# Tuning a minibinder against a DUF1330 protein

Our target is a DUF1330 domain-containing protein from Pseudomonadota: MSQHKPAYLVASIELPQGHASLADYAQAAMPIFKAHGAEVLVAGTSDQSVEVLEGNWLGSDAKLSLVKFPSMQHLKTCLNSDEYLTIKHLRTDIVDSNFSVAID

Our starting design is a minibinder of 79 residues: SKTEEEELREAVREFKRRAQISIDRYLKKVFPEEAKKKDSIELTEEDLKTPDLFAFADEFREIVRDFEEKVEEIKAKFS

Predicted structure:
């Protein structure tokens, strides 16, 4: 039986003022993540804003997501895959700032 | 009495609150200028070499563990 530690991708994404949307990115990325064994535990589009109590991040409108992968290798393979790299621009073209961390 | 959905939303809200505070504190401390420029900052086993990065990773693992435990607790309550 494998004893791999799961790995978690945490993304905190800030979109420009207005109605910019990650819907196209989510539609393209979700099947890729799922094909690599991912489980989305918290979607970045969920409804509650978080008030920033400390720091100088640009706004209170950050979208936070949590995605669980079976291992760090699954996570890295997914994010380095040709299929993900092909659609990554759907996110990177529209975000103001972005923090992503992979933790196992 | 709260529904399962209401409890799950509260758990998500608490996770987001704790996670955002932890991320903001870390970025301000170690990458104040670069955090605003970078597309992403990815942490790997090799990136966990510094005391600050190690402490952040430990704190974040705890935040995630607490969230997953809370979700399982809620699901068990309403099963």
């Amino acid at each position: 039986m494998s004893q791999h530690k799961p790995a978690y991708l945490v993304a905190s994404i800030e979109l420009p003022q207005g109605h910019a949307s990650l819907a196209d990115y989510a539609q393209a990325a979700m099947p890729i993540f799922k094909a690599h064994g991912a489980e989305v535990l918290v979607a970045g589009t969920s409804d509650q804003s978080v008030e920033v109590l400390e720091g100088n991040w640009l706004g209170s409108d950050a979208k936070l997501s949590l995605v669980k992968f079976p291992s760090m290798q699954h996570l890295k393979t997914c994010l380095n895959s040709d299929e993900y790299l092909t659609i990554k621009h759907l996110r990177t073209d529209i975000v103001d700032s972005n923090f992503s961390v992979a933790i196992d | 009495s709260k529904t399962e959905e209401e409890e799950l939303r509260e758990a998500v809200r608490e996770f987001k609150r704790r996670a955002q505070i932890s991320i903001d504190r870390y970025l301000k401390k170690v990458f104040p200028e670069e955090a605003k420029k970078k597309d992403s900052i990815e942490l790997t086993e090799e990136d966990l070499k510094t005391p600050d990065l190690f402490a952040f990773a430990d704190e974040f693992r705890e935040i995630v563990r607490d969230f997953e435990e809370k979700v399982e607790e809620i699901k068990a309550k309403f099963s």

The site is built mostly from the target's β-strands. It offers a hydrophobic patch around Val42, Leu64 and Leu66, bordered by Tyr8, Leu41 and Lys68, and a stretch of strand carrying Phe99, Val101 and Ile103. A target loop adds Trp57. The binder covers this surface with helices 1 and 4 and a loop that lies between them in the chain.

Every complex we look at is a computed model, and every binding outcome is a prediction drawn from such models, not a measurement. Each round mutates the best design so far, which we call the parent, and is compared with it.

## Helix 4 and the site's borders

We begin with Glu68→Lys in helix 4, which is expected to reduce affinity sharply. In the parent, this glutamate hydrogen-bonds to the target's Tyr8, rests against Tyr8 and Leu41, and forms a salt bridge with the target's own Lys68. The mutant cannot be placed reliably on the target, so we have no new contacts to inspect. A reasonable inference is that reversing the charge turns an attraction into a repulsion and removes a hydrogen-bond acceptor.

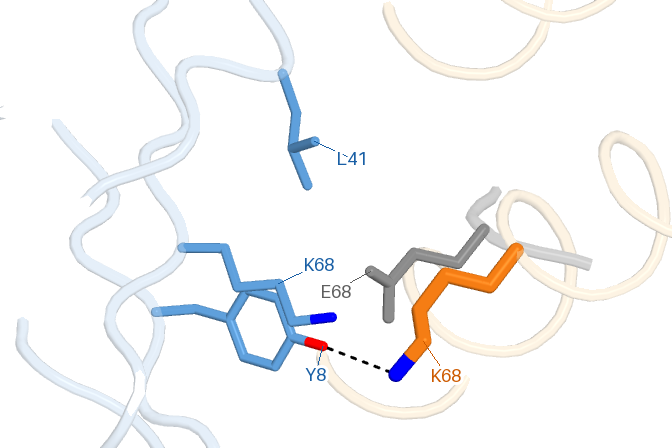
Glu68→Lys, with the old side chain in gray, the new one in orange, and target residues Tyr8, Leu41 and Lys68 in blue. In every panel, a dashed line is a polar contact in that particular model; the discussion ignores those that don't recur across predictions.

Round two pairs Gln20→Phe in helix 1 with Phe56→Arg in helix 4, and predicted affinity falls steeply. The parent's Gln20 hydrogen-bonds to target Ser12 and touches Val50 and Trp57, while its Phe56 lies against target Phe99. No dependable complex emerges for the mutant. Putting a charge against Phe99 could be costly, as could forcing a ring into the glutamine's place, and we cannot separate the two.

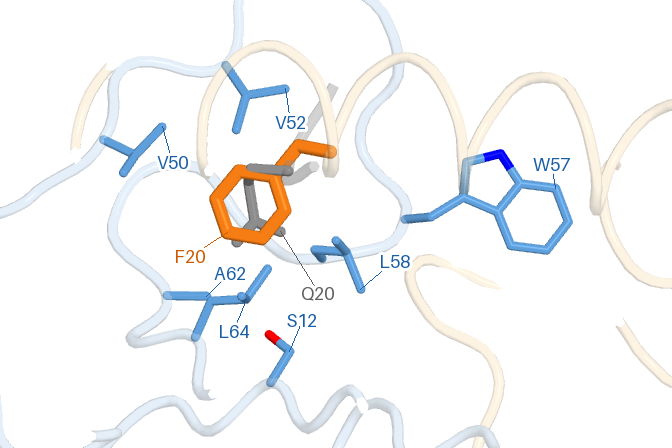
Gln20→Phe, shown with target residues including Ser12, Val50 and Trp57.

Next comes Glu68→Met, and a large loss of affinity is expected. Again the model settles on no trustworthy arrangement. Methionine is uncharged, so repulsion alone cannot explain both results at this position. What lysine and methionine share is the absence of a carboxylate, which suggests that the polar bonds to target Tyr8 and Lys68 are what matter.

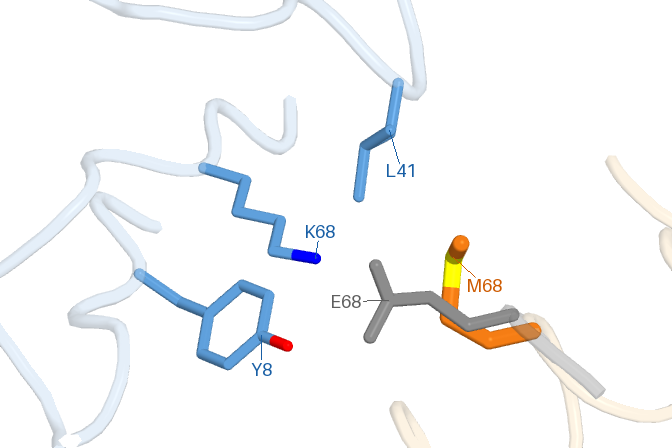
Glu68→Met beside the target's Tyr8, Leu41 and Lys68.

## The connecting segment and its flanking helices

Round four combines Ile21→Met in helix 1 with Leu43→Ser in the loop, a pair expected to reduce affinity. Position 21 has no lasting contact with the target in either form. Leu43 leans on target Val101, and the small, polar serine gives that up. The binder also shifts, parting its Asp24 from target Trp57 and its Phe67 from target Leu66. The lost leucine is the likelier cause, though it is not tested alone.

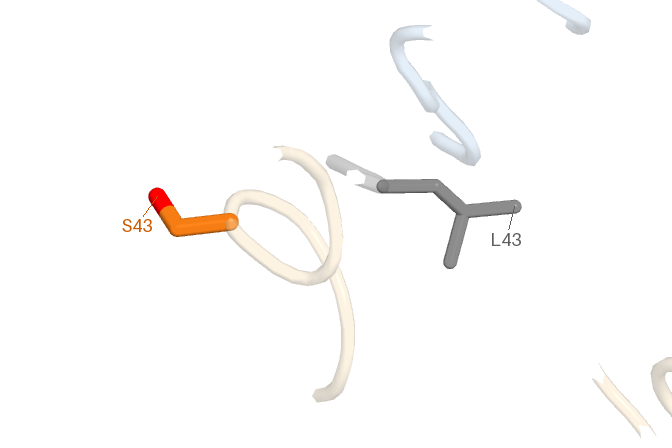
Leu43→Ser, with the old binder overlaid on the new pose and no target residue near enough to draw.

With Lys36→Asn, in helix 2, predicted affinity stays about the same. The lysine makes no consistent contact, and the asparagine only grazes target Ser97 and Asn98. The binder moves and its Asp24 leaves target Trp57, apparently at little net cost. We keep the parent.

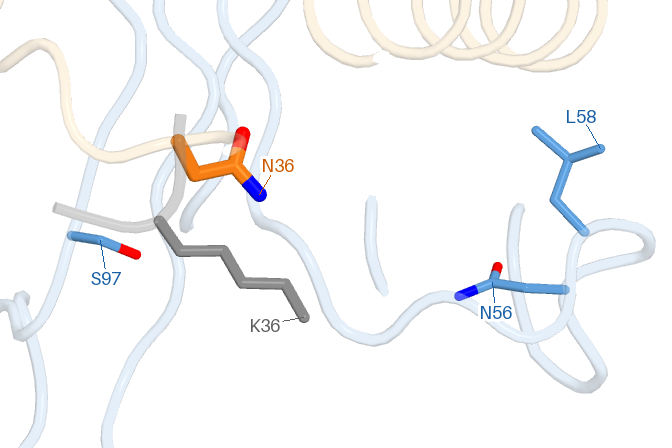
Lys36→Asn with the target's Asn56, Leu58 and Ser97.

Round six makes Lys16→Tyr in helix 1 and Arg61→Asp in helix 4, which together are expected to reduce affinity greatly. In the parent, Lys16 lies across target Val42, Val50 and Leu64, while Arg61 rests on target Ile103 and hydrogen-bonds to the backbone of Asp104. The mutant has no convincing binding mode. Tyrosine may be too bulky for its slot, or the short aspartate may lose the backbone bond while bringing negative charge toward Asp104.

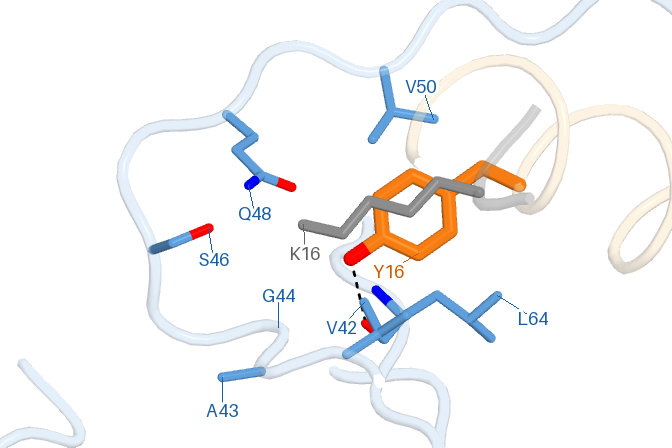
Lys16→Tyr among target residues including Val42, Val50 and Leu64.

Now take Lys16→Gln alone: we expect essentially no change in affinity. Glutamine keeps the packing against target Val42 and Val50 and hydrogen-bonds to the backbone of Leu64, while binder Gln20 loses its bond to target Ser12. The positive charge at position 16 therefore seems dispensable, at least when another flexible side chain fills the space. The lysine stays.

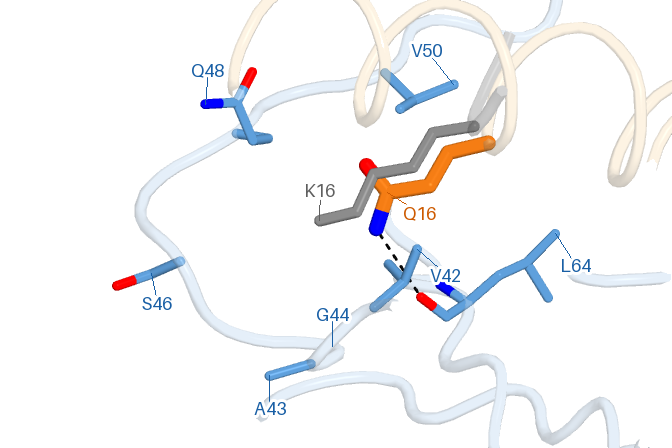
Lys16→Gln among target residues including Val42, Val50 and Leu64.

Round eight brings Asp39→Arg in the loop, and this is expected to enhance affinity. The aspartate forms salt bridges with target Lys88 and Arg91, and its backbone hydrogen-bonds to Asn98. Arginine gives these up and lies against target Trp57, while binder Gln20 picks up target Leu58.

Why might losing salt bridges be acceptable? Exposed ion pairs often contribute little because water competes for them, and arginine's flat, charged head suits an aromatic ring. That is one possible reading, and the loop may also simply settle better. Arg39 joins the parent.

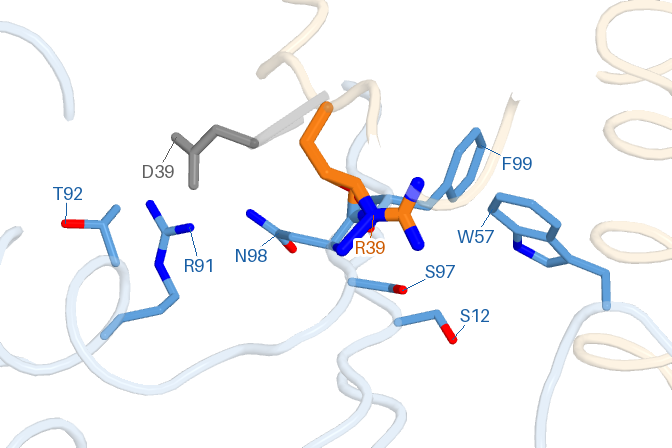
Asp39→Arg, with target residues including Trp57, Arg91 and Asn98.

## The face of the sheet

Round nine makes Leu53→Phe in helix 4, for a large predicted gain in affinity. The leucine has no stable hold on the target, whereas phenylalanine reaches Val101. Elsewhere, binder Ser40 now meets target Asn98 and hydrogen-bonds to its backbone, and binder Glu68 packs against target Lys68. The larger ring plausibly fills a hydrophobic gap and helps seat the binder. Notice that Arg39 loses its contact with target Trp57, so that contact seems not to be essential. We carry Phe53 forward.

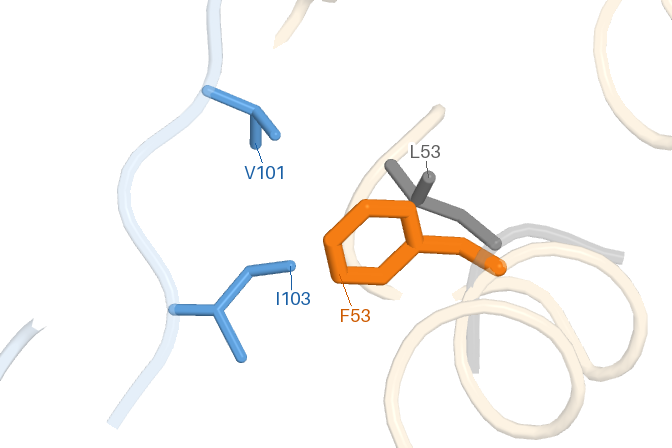
Leu53→Phe with the target's Val101 and Ile103.

Over in helix 1, Phe15→Ile is expected to reduce affinity. The ring covers target Val42, Leu64 and Leu66, which isoleucine only brushes. The binder shifts: its Phe60 gains target Leu66, but its Phe67 leaves Val42 and its Glu68 stops packing against Tyr8 and Leu41. Being hydrophobic is apparently not enough here, and the patch seems to need the ring's reach. Phe15 remains.

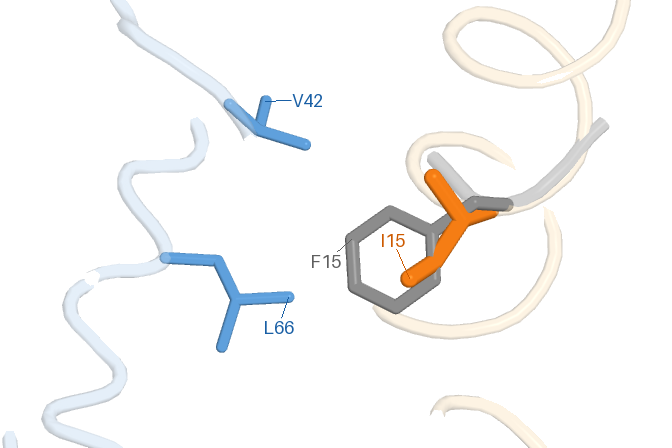
Phe15→Ile near target Val42 and Leu66, with the old binder overlaid on the new pose.

Round eleven couples Lys36→Met with Arg61→Phe, and expected affinity drops a long way. Position 36 loses only a faint touch on target Trp57. At position 61, phenylalanine keeps the packing with target Ile103 and Asp104, adds Tyr8, and removes a positive charge close to target Lys5. However, it cannot donate arginine's hydrogen bond to the Asp104 backbone, and binder Glu68 loses its packing against target Lys68.

Both variants that replace Arg61 fare badly, hinting that this bond matters. Each carries a second mutation, though, so the case remains open.

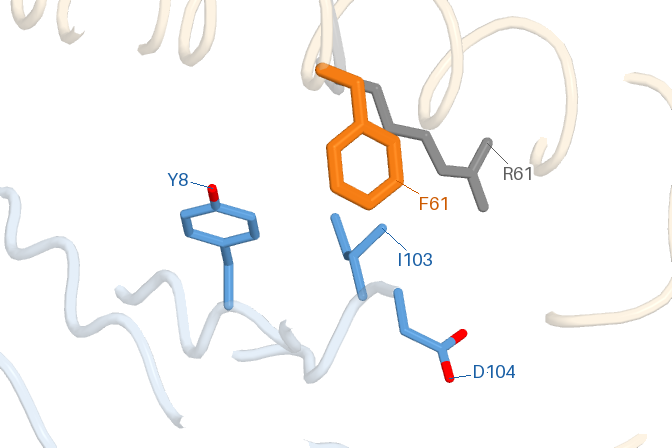
Arg61→Phe with the target's Tyr8, Ile103 and Asp104.

Round twelve changes two rings in helix 4, Phe60→Leu and Phe67→Tyr, and the pair is expected to enhance affinity. Phe60 sits against target Val10 and Ile103, while leucine only skims Val101 and Ile103. Tyr67 retains the contact with target Val42, adds Leu66, and hydrogen-bonds to the backbone of Leu41. Target Val101 gains binder Phe56 and loses binder Leu43. Binder Arg61 is no longer close to target Lys5, and binder Glu68 gives up packing against target Lys68 but keeps the salt bridge.

Tyrosine offers an attractive explanation, since it adds a polar bond without sacrificing the ring, but the smaller leucine may also let its neighbors settle. Both mutations enter the parent.

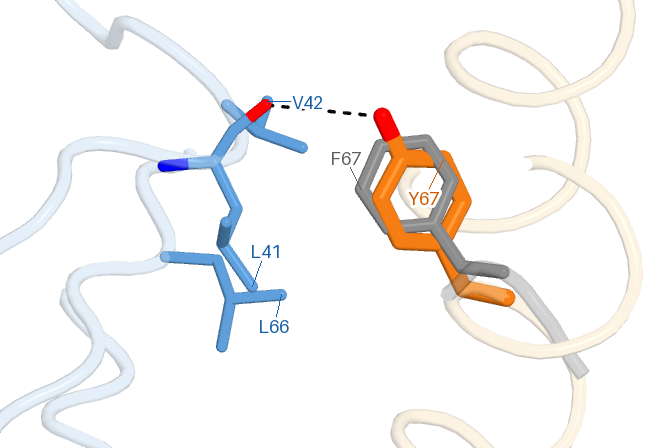
Phe67→Tyr with the target's Leu41, Val42 and Leu66.

## Helix 1 and the target's loops

Val12→Thr in helix 1, together with Ala35→Tyr in helix 2, leaves predicted affinity about where it is. Threonine resembles valine in shape and keeps the contact with target Val42. Tyr35 touches target Trp57, as alanine does, and adds a hydrogen bond to the backbone of Asn56, while binder Ala19 gains target Leu64. These contacts do not explain the lack of benefit. Neither mutation is kept.

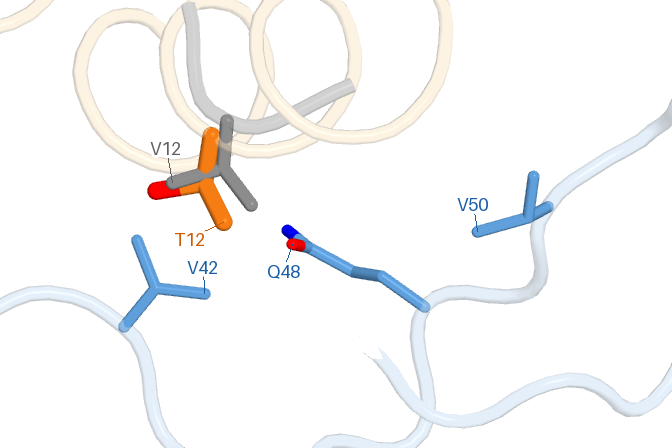
Val12→Thr with the target's Val42, Gln48 and Val50.

Round fourteen is Arg9→Lys, early in helix 1, with no appreciable effect expected on affinity. Both side chains rest against target Gln48, and one long, positive residue presumably serves as well as the other. Arg9 stays.

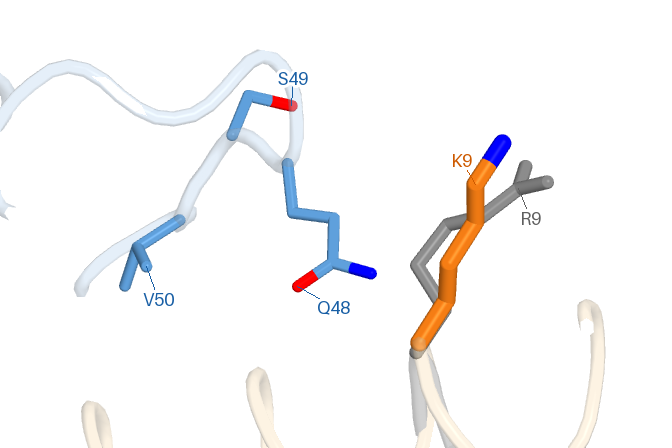
Arg9→Lys with the target's Gln48, Ser49 and Val50.

Then we have Gln20→Asn with Asp24→Lys, and computed affinity again holds level. In the parent, Gln20 contacts target Leu58 and Asp24 contacts target Trp57. Asn20 makes only glancing contact with the target's Leu58, Ala62 and Leu64, as does Lys24 with Glu14 and Leu58. The original packing may contribute little, and the parent is unchanged.

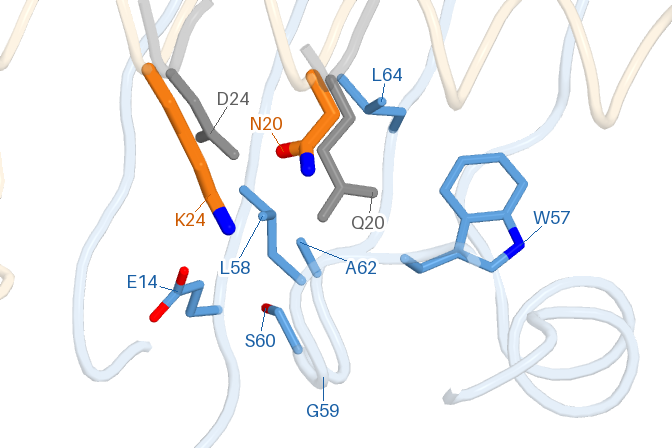
Gln20→Asn and Asp24→Lys, with target residues including Glu14, Trp57, Leu58, Ala62 and Leu64.

Gln20→Asn on its own is also expected to leave affinity much the same. Here asparagine trades target Leu58 for packing and a hydrogen bond with Asn56. Binder Asp24 gains contact with target Asn56 and a bond to the Trp57 backbone, while binder Lys38 loses its salt bridge to target Glu14. Gains and losses may cancel, and comparison with the previous round suggests that Asp24→Lys has little effect in this background. We retain Gln20.

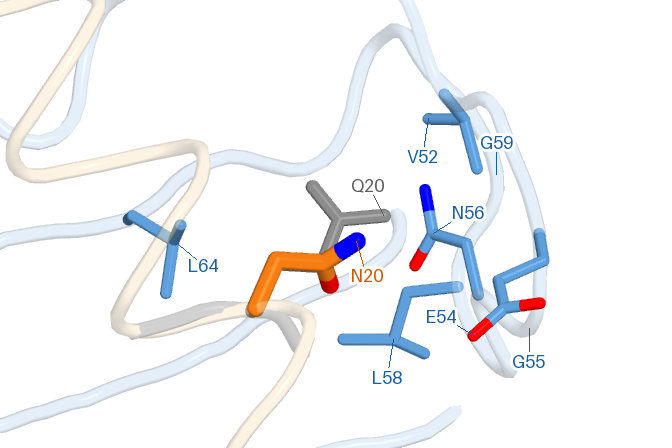
Gln20→Asn, with target residues including Asn56 and Leu58.

## The interface as a whole

The best design overall comes from round twelve: SKTEEEELREAVREFKRRAQISIDRYLKKVFPEEAKKKRSIELTEEDLKTPDFFAFADELREIVRDYEEKVEEIKAKFS

It carries Asp39→Arg, Leu53→Phe, Phe60→Leu and Phe67→Tyr. Its interface is modeled with confidence, and its predicted affinity is far above that of the starting design.

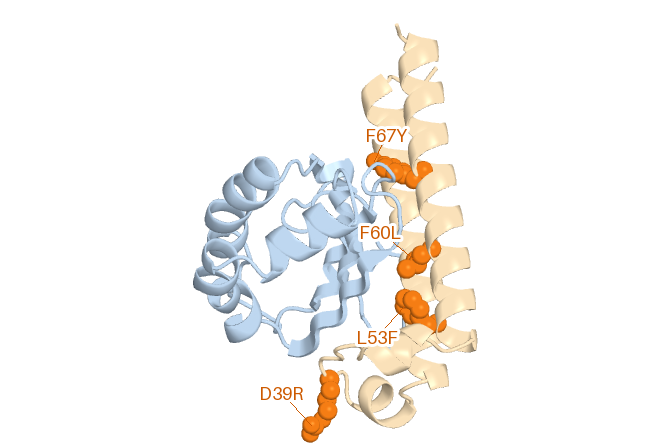
The whole final complex, with the target in pale blue, the binder in pale orange, and side chains that differ from the start as orange spheres.

So what does this target want? The predictions favor aromatic side chains that reach its hydrophobic sheet: binder Phe15 over target Val42 and Leu66, and Phe53 on Val101. Binder Phe56 covers target Phe99 and Val101, although its contribution is never isolated. Tyr67, bonding to the target's Leu41 backbone, is favored in combination with the smaller Leu60.

Around that core, the predictions favor glutamate at binder position 68, facing target Tyr8 and Lys68, arginine over aspartate at 39, and, less certainly, arginine at 61 and leucine at 43. Binder positions 9, 12, 16 and 20 tolerate the modest substitutions tried, without predicted gain. The changes to avoid are shrinking Phe15 and removing the carboxylate at 68. On the evidence of paired mutations only, we should also be wary of rings at 16 or 20, a charge at 56, and replacing Arg61.